The starting design is a 63-residue minibinder that lays two helices against its target, an abasic site processing protein from Bacteroidota. Nothing here has been assayed: the structures and all effects on binding are a model's predictions.

Target sequence: MCGRYSFVVSIEKIKQEFPDLEAIENIRVSYNIAPTQHSYVITNDKPDKLQYLIWGLIPHWSNDGKNSGKLINARKESIEVKPSFRLPIRKRRCLVLADSFYEWKTVAGEKVPYRIFLKNNKIMAFAGLWDVWYDGNYAVKSFSIITTPANHDVDRIHDRMPVILPTKKAQKDWLKEQPLEDVLDILETPPEGILKMYRVSQKVNSPKNNSHDLHQELPEQPSLF

Starting binder sequence: MLTEFQKRRKAQFEIESREFIRDLIKFRKKSGNKKIMKEALEDYIGMSKSFLIVLGFDPDDFF

Predicted complex (target, then binder):
Amino acid sequence: MCGRYSFVVSIEKIKQEFPDLEAIENIRVSYNIAPTQHSYVITNDKPDKLQYLIWGLIPHWSNDGKNSGKLINARKESIEVKPSFRLPIRKRRCLVLADSFYEWKTVAGEKVPYRIFLKNNKIMAFAGLWDVWYDGNYAVKSFSIITTPANHDVDRIHDRMPVILPTKKAQKDWLKEQPLEDVLDILETPPEGILKMYRVSQKVNSPKNNSHDLHQELPEQPSLF
Amino acid sequence: MLTEFQKRRKAQFEIESREFIRDLIKFRKKSGNKKIMKEALEDYIGMSKSFLIVLGFDPDDFF
């Protein structure tokens, strides 16, 4: 399960990498985005706006909105038919922006967290889905991150990874209205060789921790002497 | 007795349910994956064998 990531990105970097976005006056940085928190997406219906949506898709048909925080991932393999995702994959796609994500490697029964990010330090764009649920007259917009079996780079840490759209063409095509078959073809396992990763503090385990030292690299093997 | 509002919601649910079942059939033909099809059916709130019959489908094709 891909259940933690970060958005530590300056306004300048967003403007450089996403120049078609409308003016952005402020950005909320987070080193530790967890389920039920908000973060930044670009939706297919408003591709020139940076929006702040809830992580944990709430289906439009939900009776009470209580599915929030449970639908943080949509598995590529079943996305086409799962009731929560079948309409979003067809009609409500988004880019989920991140500078890195975290995964935990099991080593001798212990979960060891790693920070995973692009080698070129560019903004990561995950393939995502969004939906709108109405709480009376108020719209609640939420998203889910699409996952796929891990590529060789990530498989050393965890067996799943987010679908990362590595090029501007893939990102634009993901948001473009087109037949479902063409949309699903975009959801390929990300190419190998584009990611870096390093071990980070166990402090990331608690979603209450949001300090900059969560991104500090820790050594894999301490000095014996 | 159903109100006019409840009758509209029931009719809309039947339309959406037929679309869902058609998507499942297409998925099964494309992938052959009966496990994912069964899981999607179980996740669909309000779906049942009797409702499949009302919608004009054979439950044995799905369960």

On the binder's first helix, Phe20 rests against target Pro83 and Arg86, Leu24 against Val81, and Phe27 against Glu80 and Val81. Binder Asp23 forms salt bridges with target Arg86 and Arg90, as binder Lys30 does with Glu80. On the second helix, Ile36 meets target Glu77 and Ser78, Ala40 meets Val81, Asp43 and Tyr44 meet Pro83, and Ile45 meets Trp61. Binder Glu39 and Asp43 both pair with target Lys82. Each candidate makes one substitution in the incumbent, the best design so far, and is compared with it.

What does Y44E do, replacing a tyrosine on the second helix with glutamate? The candidate ranks far lower than the starting design. Tyr44 lies against target Pro83, whereas the glutamate variant cannot be placed on the target with confidence. Aromatic rings pack well on proline, and a flexible, charged side chain is probably a poor substitute.

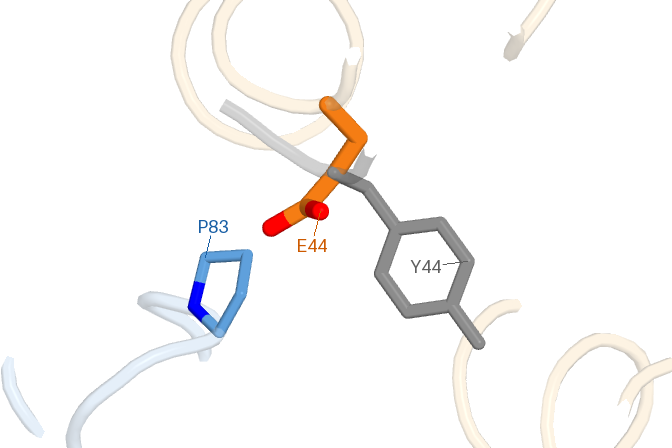
Y44E near target Pro83, with the variant laid onto the earlier pose, the old side chain in gray, the new in orange and the target in blue. Throughout, dashed lines are the polar contacts of just the one model drawn; the text counts only contacts that most of the models share.

How does F27L fare, trading a ring on the first helix for leucine? It is computed to be strongly unfavorable. Phe27 covers target Glu80 and Val81, and with leucine no reliable binding arrangement emerges. Both side chains are hydrophobic, which suggests that the reach or flat shape of phenylalanine matters too.

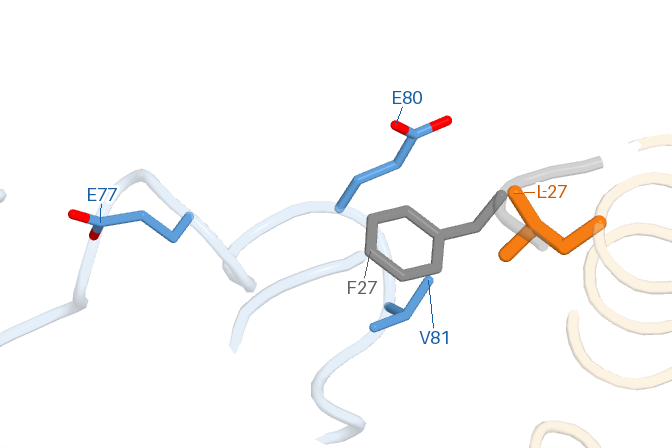
F27L beside target Glu77, Glu80 and Val81.

What follows when F20D puts an acid on the first helix? Predicted affinity is much lower. Phe20 sits against target Pro83 and Arg86, while the variant's position is uncertain. Aspartate could in principle pair with the arginine, but it seems unable to replace the fit of the phenyl ring.

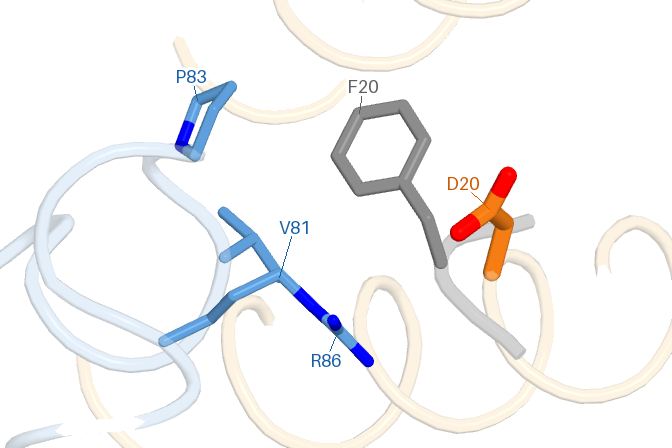
F20D laid onto the earlier pose, with target Val81, Pro83 and Arg86.

What about F20Y, which adds a hydroxyl to the same ring? This candidate also ranks far lower. The packing on target Pro83 and Arg86 gives way to an unresolved complex. The hydroxyl may crowd the site or be buried without a partner; together, the aspartate and tyrosine results point to a preference for a nonpolar ring.

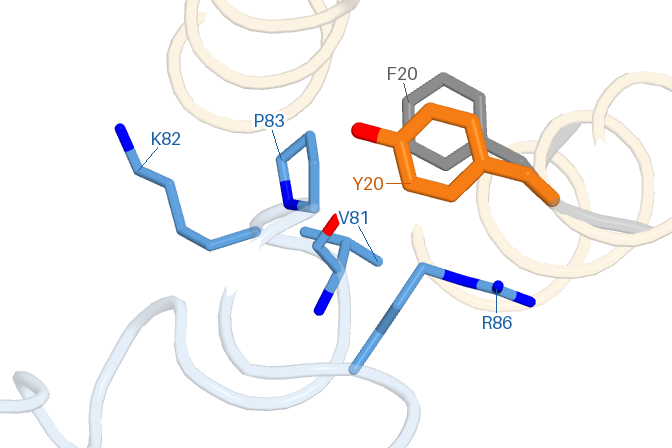
F20Y superimposed on the earlier pose, with target Val81, Lys82, Pro83 and Arg86.

Where does A40F rank, with phenylalanine for an alanine on the second helix? It ranks lower than the incumbent. The methyl group of Ala40 touches target Val81, and the enlarged variant has no dependable placement. An alanine in contact implies a close approach of the helix, probably leaving little room for a ring.

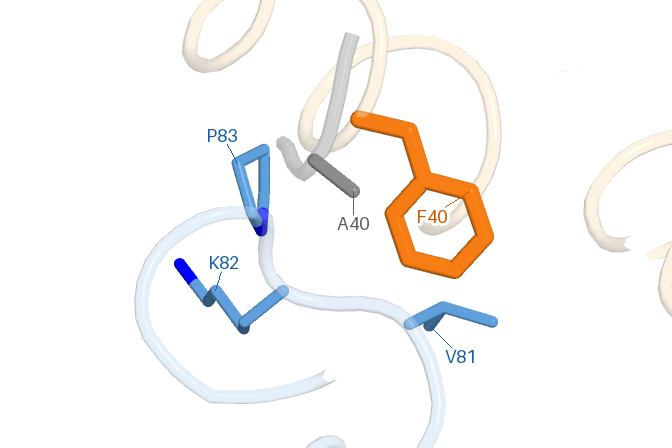
A40F next to target Val81, Lys82 and Pro83.

How does the second helix take D43Y, an exchange of acid for aromatic? The substitution is computed to be unfavorable. Asp43 pairs with target Lys82 and leans on Pro83, and the model cannot settle where the tyrosine variant sits. A short polar side chain may suit this spot, though the effects of size and charge cannot be separated.

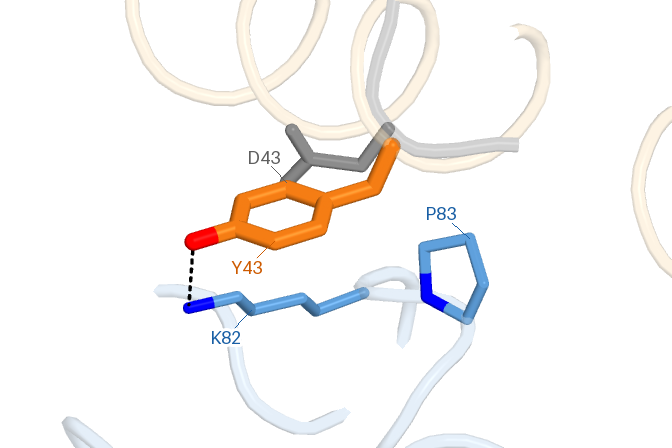
D43Y with target Lys82 and Pro83.

What does A40L do, bringing a branched side chain to binder position 40? Predicted affinity is far lower, and the starting design remains the incumbent. Where Ala40 tucks against target Val81, leucine leaves the whole arrangement in doubt. Crowding is again plausible, although the larger phenylalanine costs less, so volume alone does not set the penalty.

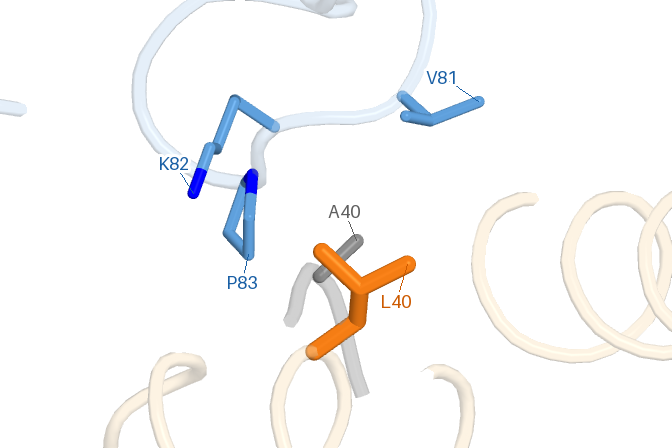
A40L alongside target Val81, Lys82 and Pro83.

What comes of I21F, which swaps an isoleucine on the first helix for phenylalanine? The candidate ranks far higher and becomes the incumbent. Neither side chain keeps up a contact with the target, but the interface changes elsewhere. Binder Arg9 gains a hydrogen bond to the backbone of target Trp61, and binder Glu16 gains a hydrogen bond to target His60 and a salt bridge with Arg86. Binder Tyr44 and Ile45 release target Pro83 and Trp61, respectively. The ring may alter how the helices pack together, bringing the early part of the first helix against the target loop.

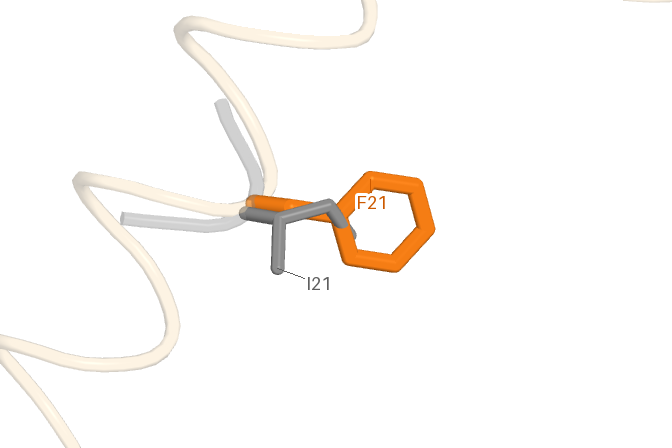
I21F, with no target residue near enough to be drawn.

With Phe21 carried forward, how does the larger ring of F27W fare? It is computed to be highly unfavorable. Trp27 lies on target Glu80 and Val81 just as Phe27 does, yet binder Glu16 and Glu19 lose their salt bridges to target Arg86. The indole may displace the helix enough to disturb distant contacts. Since the smaller leucine also ranks far lower, the site appears closely fitted to phenylalanine.

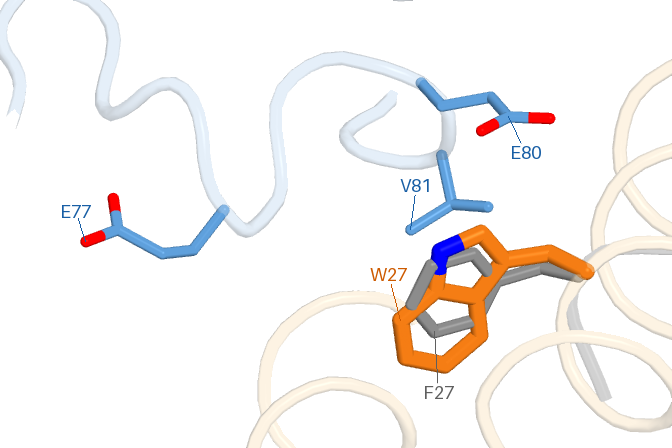
F27W beside target Glu77, Glu80 and Val81.

What is the effect of D43F, a nonpolar ring in place of the second helix's aspartate? Predicted affinity is much lower. Phe43 still touches target Lys82 and Pro83 and also reaches Leu71 and Ser84, but the salt bridge to Lys82 is gone, and binder Phe51 leaves target Trp61. Touching more of the target need not help: as with tyrosine, a ring seems ill suited to this partly polar patch.

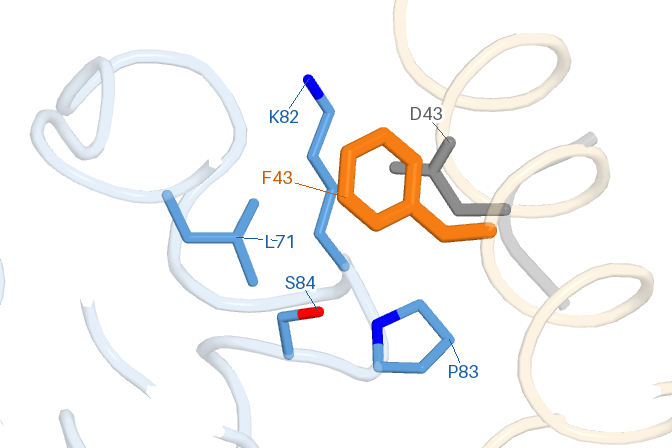
D43F among target Leu71, Lys82, Pro83 and Ser84.

What happens when S48A removes a hydroxyl from the second helix? The candidate ranks higher, so the incumbent now carries both I21F and S48A. Position 48 has no lasting contact with the target before or after. Elsewhere, new packing forms between binder Glu16 and target Leu87, binder Phe20 and target Val81, and binder Ala40 and target Lys82. The salt bridges from binder Glu16 to target Arg86 and from binder Asp43 to target Lys82 are lost, as is the contact of binder Phe51 with target Trp61. Alanine favors a helix more than serine does, so it may steady the binder and adjust its seating.

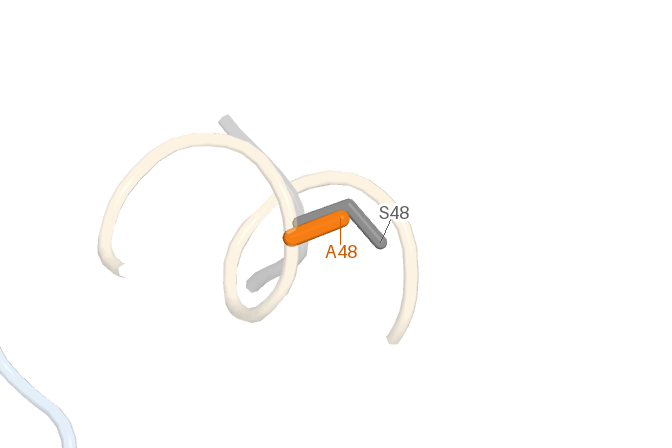
S48A, with no target residue close enough to appear.

How does Y44R compare, placing a positive charge on the second helix? It ranks lower. In this incumbent Tyr44 again rests on target Pro83, which arginine only grazes. Binder Leu24 gains contact with target Val81 and binder Asp43 recovers its salt bridge to Lys82, but Asp43 loses a hydrogen bond to the backbone of target Ser84. Binder Phe20 and Ala40 also slip off target Val81 and Lys82, respectively. With either charge disfavored here, the missing ring is the likely cause.

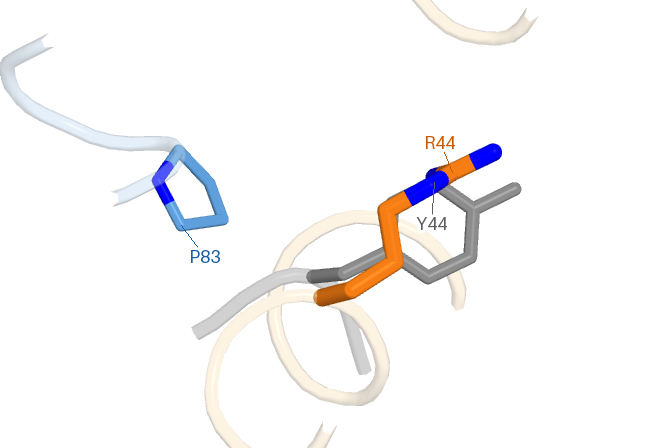
Y44R next to target Pro83.

What does the flexible methionine of A40M do on the second helix? The substitution is computed to be strongly unfavorable. Ala40 now nestles against target Val81 and Lys82, whereas methionine yields no trustworthy complex. Aromatic, branched and flexible replacements all rank below alanine, which suggests a tight space.

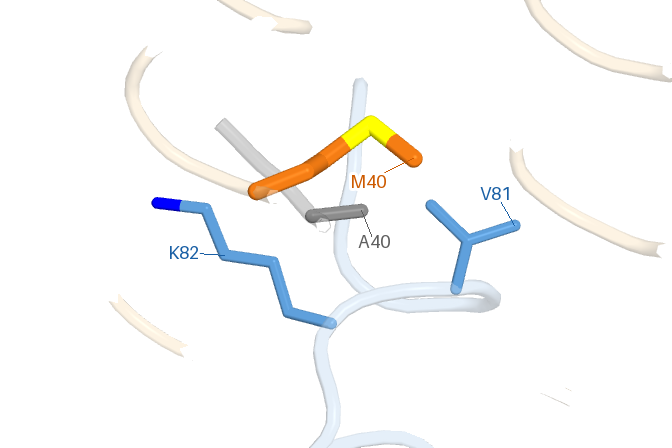
A40M with target Val81 and Lys82.

Where does D43P stand, with proline at binder position 43? It ranks far lower than the incumbent. Here Asp43 lies against target Lys82 and Pro83 and hydrogen bonds to both the backbone and side chain of Ser84; the variant cannot be positioned reliably. Like the aromatic replacements, proline lacks the compact carboxylate, and it may also distort the helix.

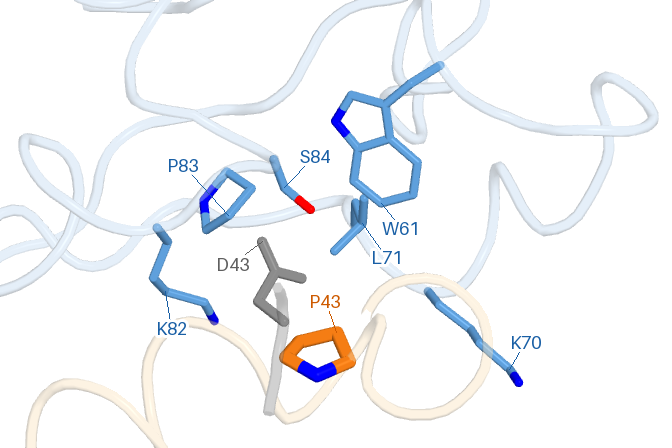
D43P laid onto the earlier pose, with target Trp61, Lys70, Leu71, Lys82, Pro83 and Ser84.

What does L24F bring, putting a ring where the first helix has leucine? Predicted affinity is about the same, and the incumbent stays. Leu24 only brushes target Val81, while Phe24 packs against it. The fuller contact earns no clear gain, suggesting that this position has spare room but little influence.

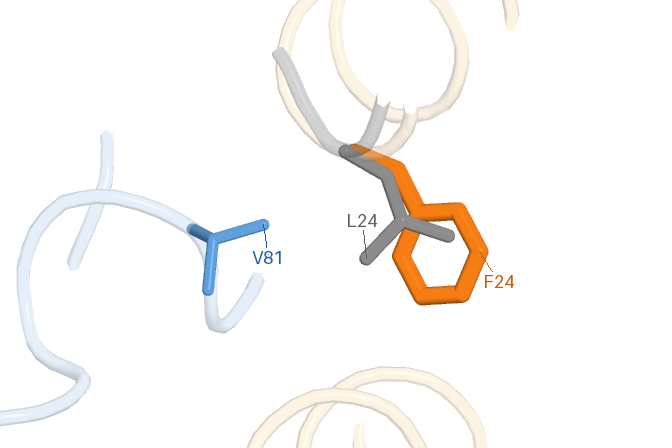
L24F beside target Val81.

How does R9V fare, exchanging an arginine early in the first helix for valine? Predicted affinity is lower. Arg9 lies along target Trp61 and hydrogen bonds to the backbones of Trp61 and Ser62, whereas valine holds no contact. Binder Leu24 gains packing on target Val81, and binder Glu39 and Asp43 pair with target Lys82, but the packing that arrived with S48A is lost. Valine presumably lacks the length and the hydrogen bond donors needed to hold this loop.

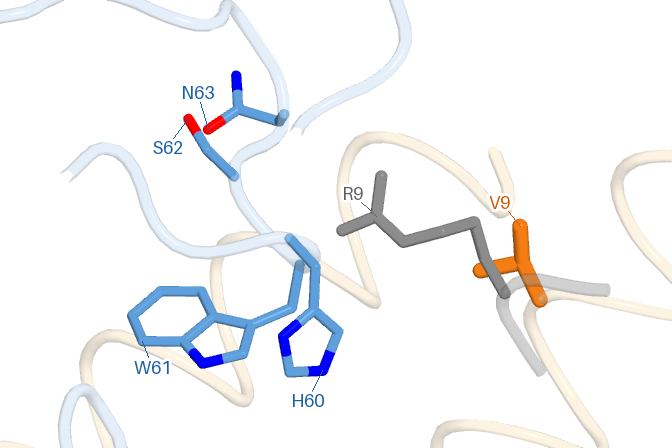
R9V near target His60, Trp61, Ser62 and Asn63.

What results from E16D, which shortens an acid on the first helix by one carbon? The candidate ranks about level with the incumbent and is not carried forward. Like Glu16, Asp16 touches target His60 and hydrogen bonds to it, though it no longer reaches target Leu87. That leucine contact therefore seems to contribute little.

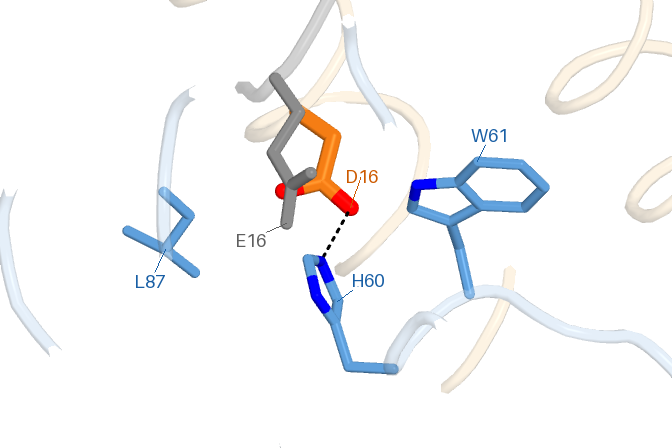
E16D with target His60, Trp61 and Leu87.

The best design overall carries I21F and S48A. It ranks far higher than the start, and its interface is predicted with confidence.

Final binder sequence: MLTEFQKRRKAQFEIESREFFRDLIKFRKKSGNKKIMKEALEDYIGMAKSFLIVLGFDPDDFF

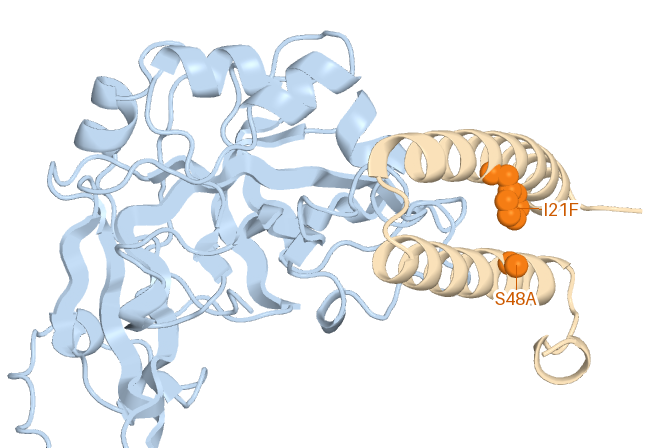
The whole final complex, with the target in pale blue, the binder in pale orange and the side chains from I21F and S48A as orange spheres.

The predictions favor a binder that fits closely around the target loop at Val81, Lys82 and Pro83. On the binder, that means phenylalanine at positions 20 and 27, tyrosine at 44 and a small alanine at 40. Position 43 favors aspartate, which hydrogen bonds to target Ser84 in the final model. At the target's other loop, binder Arg9 supplies a long hydrogen bond donor for the backbone of Trp61 and Ser62, and either acid at binder position 16 serves target His60.

Other modelled contacts are not tested by substitution. Binder Glu19 and Asp23 pair with target Arg86, despite the like charge of binder Arg22 nearby; Asp23 also pairs with target Arg90, and binder Lys30 with target Glu80. On the second helix, Ile36 meets target Glu77 and Ser78, Met47 and Ser50 meet target Trp61, and Ile53 and Val54 meet target Asn63.

Behind the interface, the predictions favor Phe21 and Ala48 in the binder, probably for how they shape its helices, while position 24 at the interface accepts leucine or phenylalanine. They disfavor added polarity at 20, a smaller or larger hydrophobic group at 27, bulk at 40, an aromatic ring or proline at 43, charge at 44 and a short nonpolar side chain at 9.